Target: toxin-antitoxin biofilm protein TabA, from Bacteroidales.

Target sequence: MILDSLKNGIKYASLNPGFAKAFEYLNNTDLSALAVGKVELDGSDLVVNIVDITGKPEDQARMETHQNFIDIQVPVGQAERMGWKAADKLADITEPYNEAKDVTFFGDKATCFIDVLPYEFAIFFPEDGHQPGISTGTYRKIIVKVRV

Starting minibinder: GLSEEERERLRREAEEAMREAERELEEAKRLGERILMDKVRNDYSFLYILYEYGSPEEYAEYVRQIREKLRRVREERRRARQ

Predicted structure:
């Protein structure tokens, strides 16, 4: 897991060939002004999802992992709390891997929580169990899917 | 806004659209339709994010768009079998 300011994203570019383009886009685009939708920066290998989300209480936010994609999650309109637990410690599968969604859901409780402020980002690799969307409002969020 | 009845109907329609997309993705994989599979996956992933974290007011139009795309895919396959 990586938590940093969006301005600092480029220093992680060596970790995946899609990261340089992802952070270039994120830092050079007015994210609050975008229409809800998706932007394909490299076909299905790099997709920017622009959404207005409604936050959930902690007990309604689900713990999840992905196998084929890395998440770069950027709250824009307000701060978002996200739970974390190492994937190799997750044991309570509530929904098995769904290939179409690229997701497995878990009932495990997070061992760590982070507060991601507007224009910060969290990167979640396949090794990162994450529980996003803990908040009380409706706000713009960017979710970039980067192929492993 | 929408009534709670209308919201519940739209949730069910979104769930149905996602199941339809899952079936089309499995069929595309079986038939080796790689480009189509990727396009349907991106639309499905986006709809899933809106369904999980958004509201029926936000995703209703995308449900319609995805179902229309899936209809065209099924029709093209049907014509190819003739």
């Amino acid at each position: 897991m990586i938590l940093d300011s969006l301005k600092n994203g480029i220093k992680y570019a060596s970790l995946n060939p899609g990261f340089a383009k992802a952070f270039e886009y994120l830092n050079n685009t007015d994210l609050s002004a975008l229409a809800v939708g998706k932007v394909e920066l490299d076909g299905s290998d790099l997709v920017v999802n622009i959404v207005d989300i409604t936050g959930k209480p902690e007990d309604q936010a689900r713990m999840e992992t992905h196998q084929n994609f890395i998440d770069i999650q950027v709250p824009v309109g307000q701060a978002e709390r996200m739970g974390w637990k190492a994937a190799d410690k997750l044991a309570d599968i509530t929904e098995p891997y769904n290939e179409a969604k690229d997701v497995t859901f878990f009932g495990d409780k997070a061992t760590c929580f982070i507060d991601v402020l507007p224009y910060e980002f969290a990167i979640f690799f396949p090794e990162d169990g994450h529980q996003p969307g803990i908040s009380t409002g409706t706000y713009r969020k960017i979710i970039v899917k980067v192929r492993v | 806004g929408l009534s709670e009845e209308e919201r519940e109907r739209l949730r069910r329609e979104a769930e149905e659209a996602m199941r339809e997309a899952e079936r089309e993705l499995e069929e595309a994989k079986r038939l080796g339709e790689r480009i189509l599979m990727d396009k349907v996956r991106n639309d499905y992933s986006f709809l899933y994010i809106l369904y999980e974290y958004g509201s029926p007011e936000e995703y209703a139009e995308y449900v319609r768009q995805i179902r229309e795309k899936l209809r065209r895919v099924r029709e093209e396959r049907r014509r190819a079998r003739q």

The structures and binding outcomes here are all computed predictions, with no experimental affinity data behind them.

## Mutant 1

Editing the binder with S45->T + E58->Q gives a mutant that is predicted to bind better than the start. On helix 2, S45 has no stable contact, whereas T45 rests against target K145. On helix 3, E58 sits beside the like-charged target D52, and neutral Q58 hydrogen-bonds to that residue's backbone. Added packing and relief of repulsion could both help. With both edits kept, this becomes the working design.

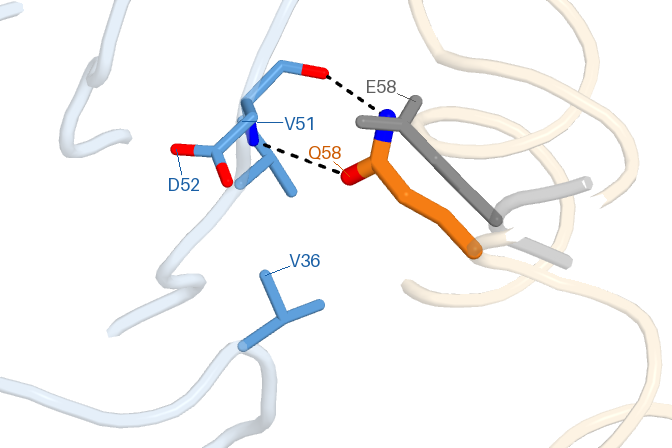
E58->Q near target V36, V51 and D52, with the old side chain gray, the new one orange and target residues blue. Here and below, any dashes link polar atoms that lie close in one sampled model; the discussion ignores those that don't recur across predictions.

## Mutant 2

D43->I + E52->Q ranks far worse than the working design. Both edits remove an acid from helix 2. Binder D43 forms a salt bridge with target K38, which I43 hardly reaches. Binder E52 pairs with target K56 and R62, while Q52 makes only a backbone hydrogen bond to K56. Lost charge pairing at either site could be responsible.

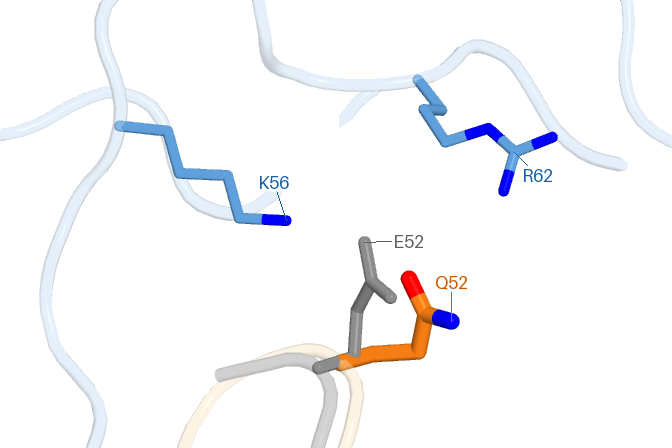
E52->Q with target K56 and R62.

## Mutant 3

With F46->Y + I49->F, the mutant comes out behind in the prediction. Both helix 2 positions face the target's strands. Y46 adds hydrogen bonds to the backbone of target G37 and I50 but leaves V36. F49 trades target V51 for K145, which binder T45 no longer touches. The larger side chains may disturb a close fit despite the new bonds.

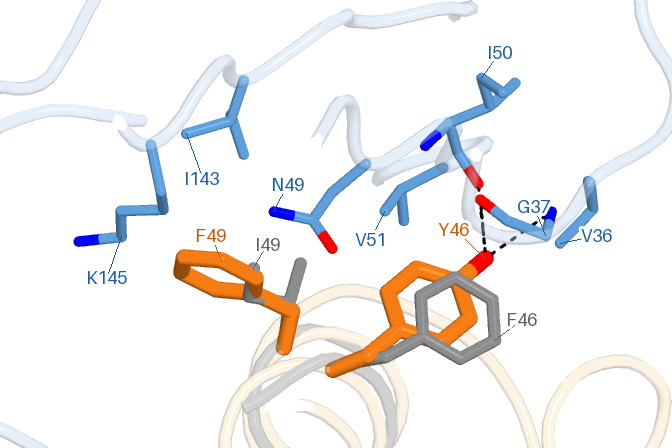
F46->Y + I49->F among target V36, G37, N49, I50, V51, I143 and K145.

## Mutant 4

D43->Y alone is predicted to bind worse. The salt bridge to target K38 gives way to a glancing contact, and a new bridge from binder R41 to target E99 does not make up the difference. A small acid appears to suit this site better than a bulky ring.

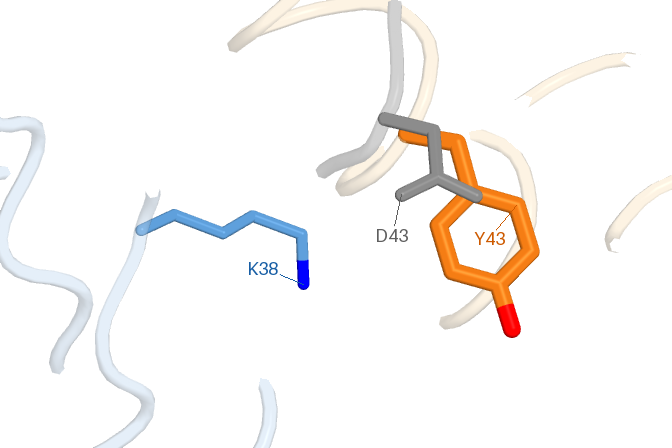
D43->Y beside target K38.

## Mutant 5

D38->Y + D43->S ranks about level with the working design, which stays unchanged. On helix 2, Y38 still lies against target S44 but gives up the aspartate's hydrogen bond to it and salt bridge to target R147. S43 loses the bridge to target K38. Meanwhile, binder N42 gains contacts with target K38 and G43. The D43 bridge thus seems dispensable in some settings, perhaps when neighbours compensate.

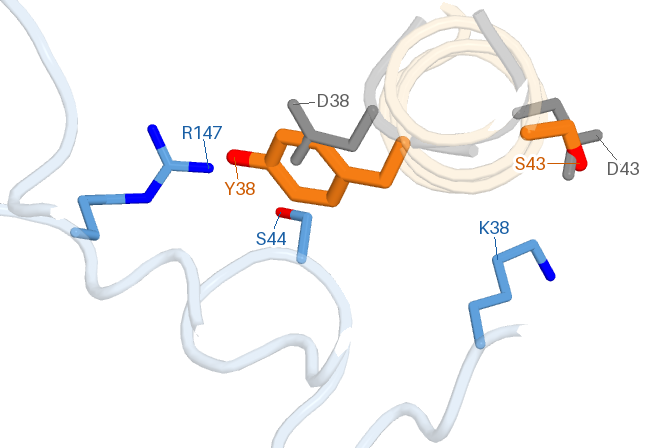
D38->Y + D43->S with target K38, S44 and R147.

## Mutant 6

Y48->Q makes little difference to predicted binding and is not kept. In the working design, this helix 2 tyrosine hydrogen-bonds to target R62, whereas the glutamine leans on target K101. Neither the ring nor that bond seems essential.

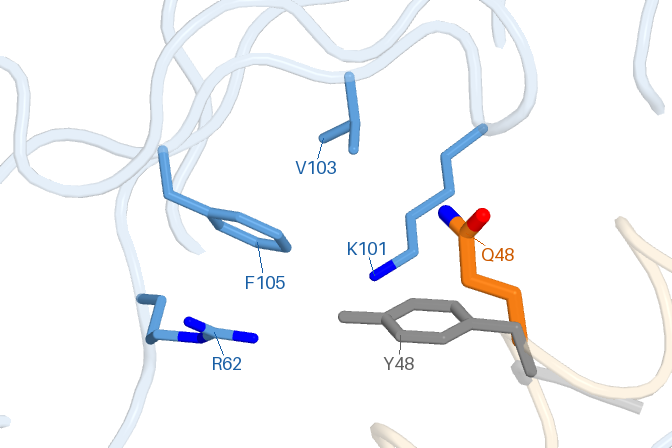
Y48->Q near target R62, K101, V103 and F105.

## Mutant 7

Q58->R comes out ahead in the prediction. The glutamine's hydrogen bond to the backbone of target D52 is replaced by a salt bridge to its side chain, and the long arginine also reaches target T138. Binder K39 gains a bridge to target E40, while binder D38 loses its bridge to R147. Going from acid to neutral to base at position 58 has helped at each step, which suggests that complementing target D52 matters. R58 joins T45 in the working design.

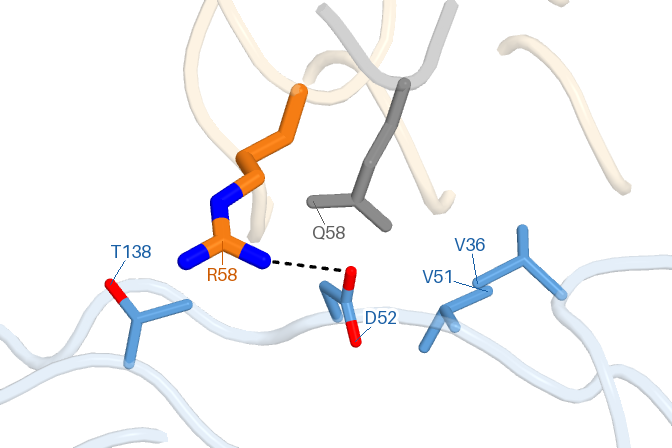
Q58->R with target V36, V51, D52 and T138.

## Mutant 8

The L50->I + E52->Q mutant is predicted to bind much worse. On helix 2, L50 packs against target V51, but isoleucine, which branches closer to the backbone, only grazes it. Q52 retains the backbone hydrogen bond to target K56 while losing the salt bridge to R62 and the contact with F105. Both mutants carrying Q52 fall far behind, which casts suspicion on it, though neither tests it alone.

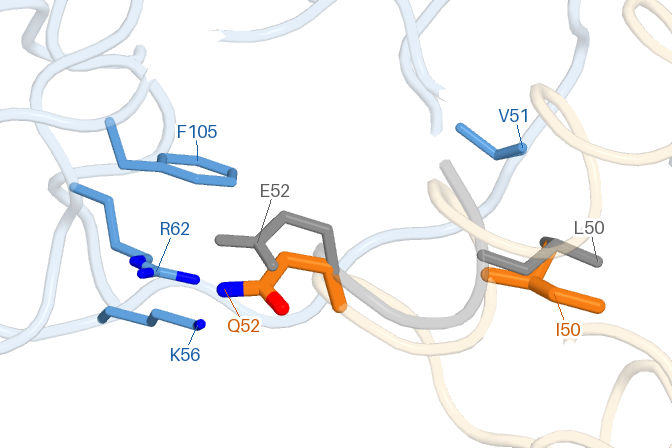
L50->I + E52->Q with target V51, K56, R62 and F105.

## Mutant 9

D43->E + T45->Q lands far behind in the prediction. E43 preserves the salt bridge to target K38. Q45 leaves target K145 and instead hydrogen-bonds to the loop backbone at target A100 and K101, and binder K39 loses its bridge to E40. The longer side chains may fit poorly, but these contacts do not clearly explain so large a drop.

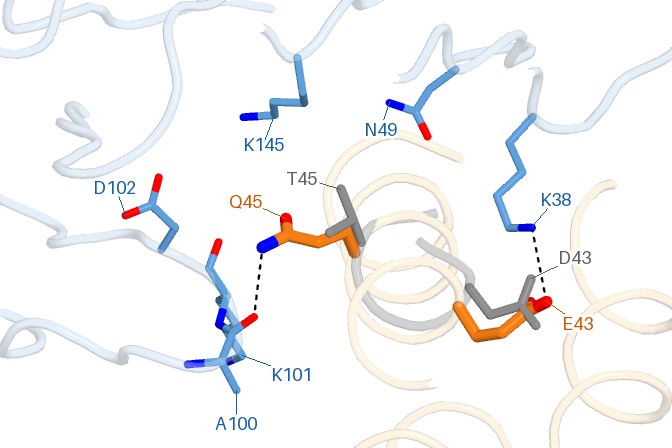
D43->E + T45->Q near target K38, N49, A100, K101, D102 and K145.

## Mutant 10

N42->L + Y53->H ranks much worse. Both positions are on helix 2. Leucine packs against target K38, E40, S44 and V47 but cannot make the asparagine's hydrogen bonds to E40 and the G43 backbone. H53 keeps the contact with target I53 and the backbone pairing with T54, yet loses the tyrosine's packing on P132 and hydrogen bond to E64. Either loss of polar contacts could be costly.

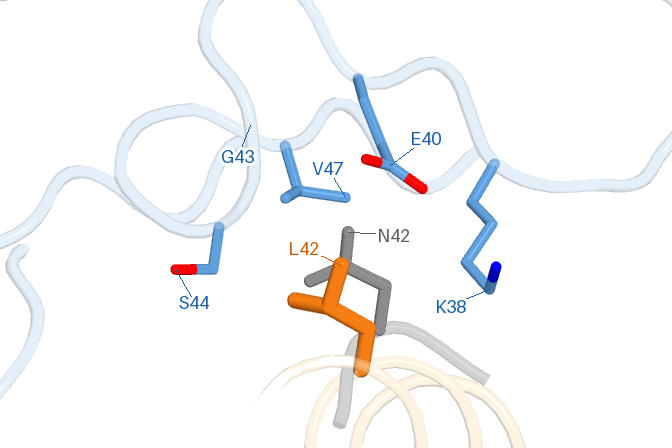
N42->L among target K38, E40, G43, S44 and V47.

## Mutant 11

For D43->N + R58->D, predicted binding is far worse. N43 scarcely contacts target K38, and D58 gives up both the salt bridge to target D52 and the contact with T138. Returning an acid to position 58 is plausibly unfavourable, in line with the earlier trend, although the edit at 43 may contribute.

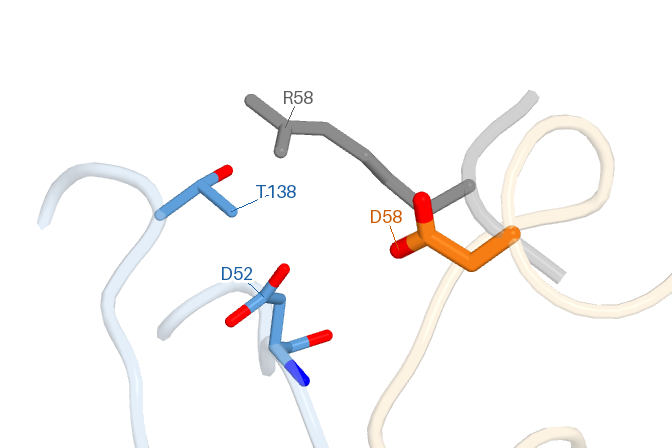
R58->D with target D52 and T138.

## Mutant 12

I49->L + E52->V comes out far behind, and the prediction finds no reliable binding arrangement. In the working design, I49 fits against target N49, V51 and I143, and E52 pairs with target R62. Leucine changes the shape of the first contact and valine removes the charge of the second, but their actual contacts are unknown.

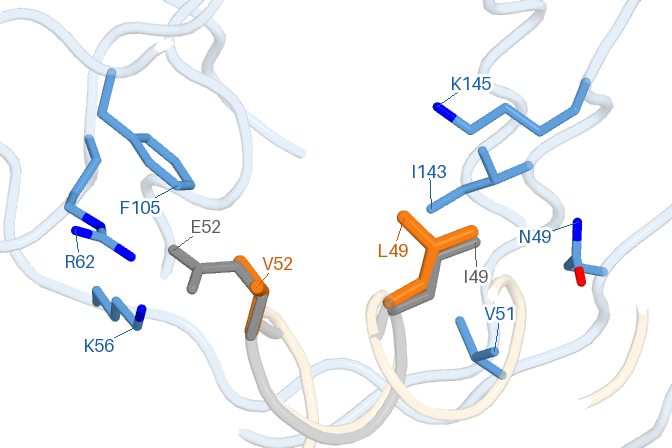
I49->L + E52->V laid onto the working design's pose, near target N49, V51, K56, R62, F105, I143 and K145.

## Mutant 13

Y44->Q + Y53->R also ranks far worse, with its placement on the target uncertain. The edits remove aromatic rings from helix 2: Y44 lies against target A100 and K101, and Y53 against target I53 and P132. Flexible polar side chains may be poor substitutes for those flat surfaces.

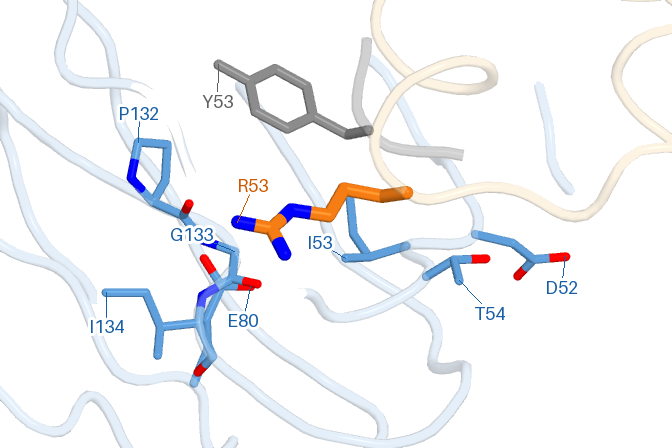
Y53->R laid onto the working design's pose, near target D52, I53, T54, E80, P132, G133 and I134.

## Mutant 14

E52->F + R58->I is predicted to bind much worse. F52 packs against target R62 and I58 against target D52, where the original residues each form a salt bridge. Nonpolar contact seems an inadequate replacement for charge pairing at one or both sites.

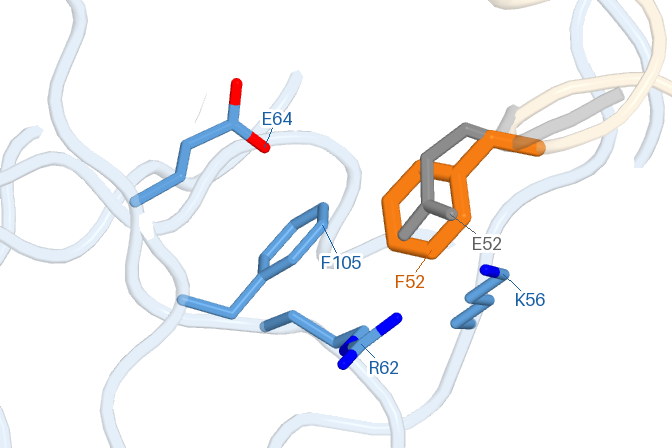
E52->F with target K56, R62, E64 and F105.

## Mutant 15

The prediction puts I49->T + Y53->F far behind. The smaller, more polar T49 keeps target V51 but loses N49 and I143. F53 still touches target I53 and pairs with the T54 backbone, but it leaves P132 for K56 and has no hydroxyl to offer E64. Reduced hydrophobic packing and the missing hydrogen bond are both plausible causes.

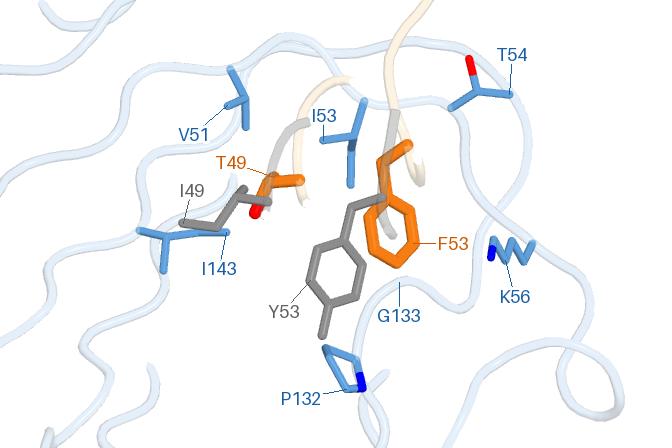
I49->T + Y53->F with target V51, I53, T54, K56, P132, G133 and I143.

## Mutant 16

On its own, T45->D ranks far worse. The aspartate loses the threonine's packing against target K145 and only brushes K101, forming a salt bridge with neither lysine. Binder N42 and R58 also lose contacts. The site seems to prefer a small neutral side chain, perhaps because a charge here is partly shielded from water without finding a partner.

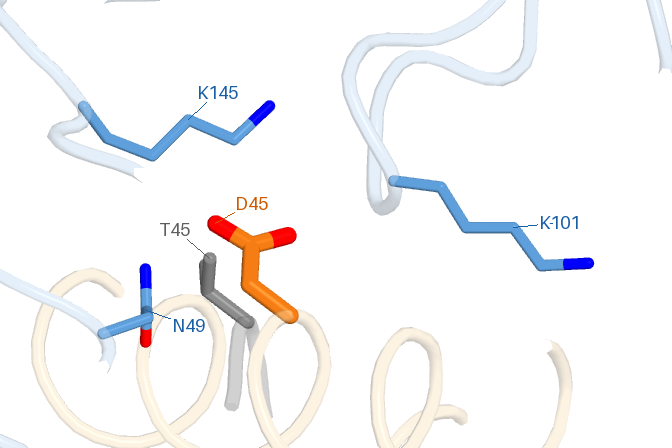
T45->D near target N49, K101 and K145.

## Mutant 17

The single edit E52->K is predicted to bind far worse, and no dependable model of the complex emerges. It replaces the acid that pairs with target R62 with a positive charge, in a spot also close to target K56. Repulsion is a likely contributor, and the result fits the other substitutions here, all of which remove the negative charge.

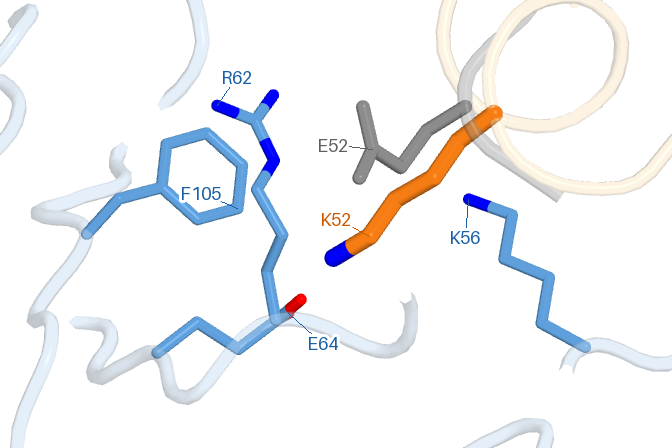
E52->K laid onto the working design's pose, near target K56, R62, E64 and F105.

## Mutant 18

F46->D + L50->F comes out far behind in the prediction, again without a trustworthy binding arrangement. F46 covers target V36, G37, K38, N49 and V51, and L50 also meets V51. Aspartate probably strips away that nonpolar cover, while phenylalanine at 50 may crowd it.

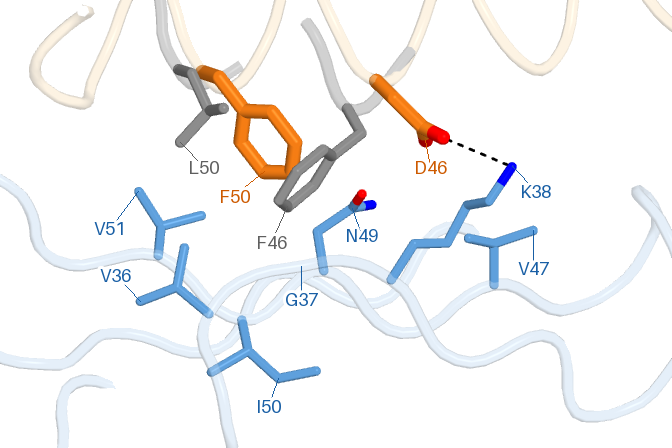
F46->D + L50->F among target V36, G37, K38, V47, N49, I50 and V51.

## Overall design and target preferences

The best design is mutant 7, carrying S45->T + E58->R relative to the start. It is predicted to bind far better than the starting minibinder, and its interface is modelled with confidence.

Final sequence: GLSEEERERLRREAEEAMREAERELEEAKRLGERILMDKVRNDYTFLYILYEYGSPERYAEYVRQIREKLRRVREERRRARQ

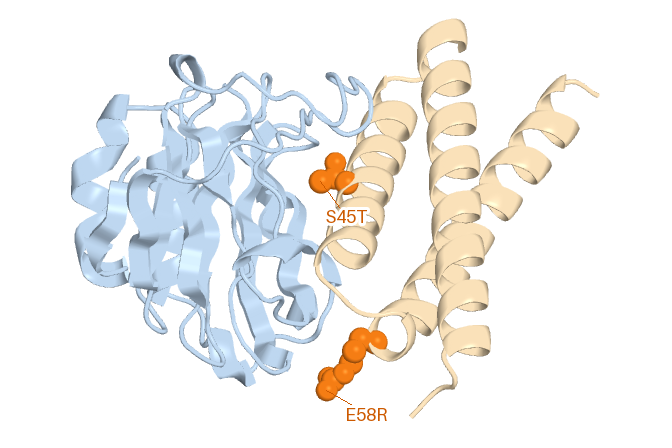
The final complex, with the target pale blue, the binder pale orange and the side chains that differ from the start as orange spheres.

The predictions favor a closely fitted nonpolar face on binder helix 2, with F46, I49 and L50 over the target's strands around V51. Binder Y53 extends this face to target I53 and P132 and hydrogen-bonds to E64, while Y44 covers the target loop at A100 and K101 and N42 hydrogen-bonds to E40 and G43. These positions were only edited in pairs, so their individual importance is uncertain.

Around that face, the predictions favor an acid at binder 52 for target R62 and K56, arginine at 58 for target D52, and a small neutral threonine at 45 against target K145. Aspartate at 43 suits target K38, although serine is tolerated alongside D38->Y. Position 48 accepts glutamine as well as tyrosine.

The changes to avoid, by these predictions, are losing or reversing the charge at binder 52, placing an acid at 45 or 58, putting a bulky ring at 43, and reshaping the nonpolar face, even with substitutions that look conservative.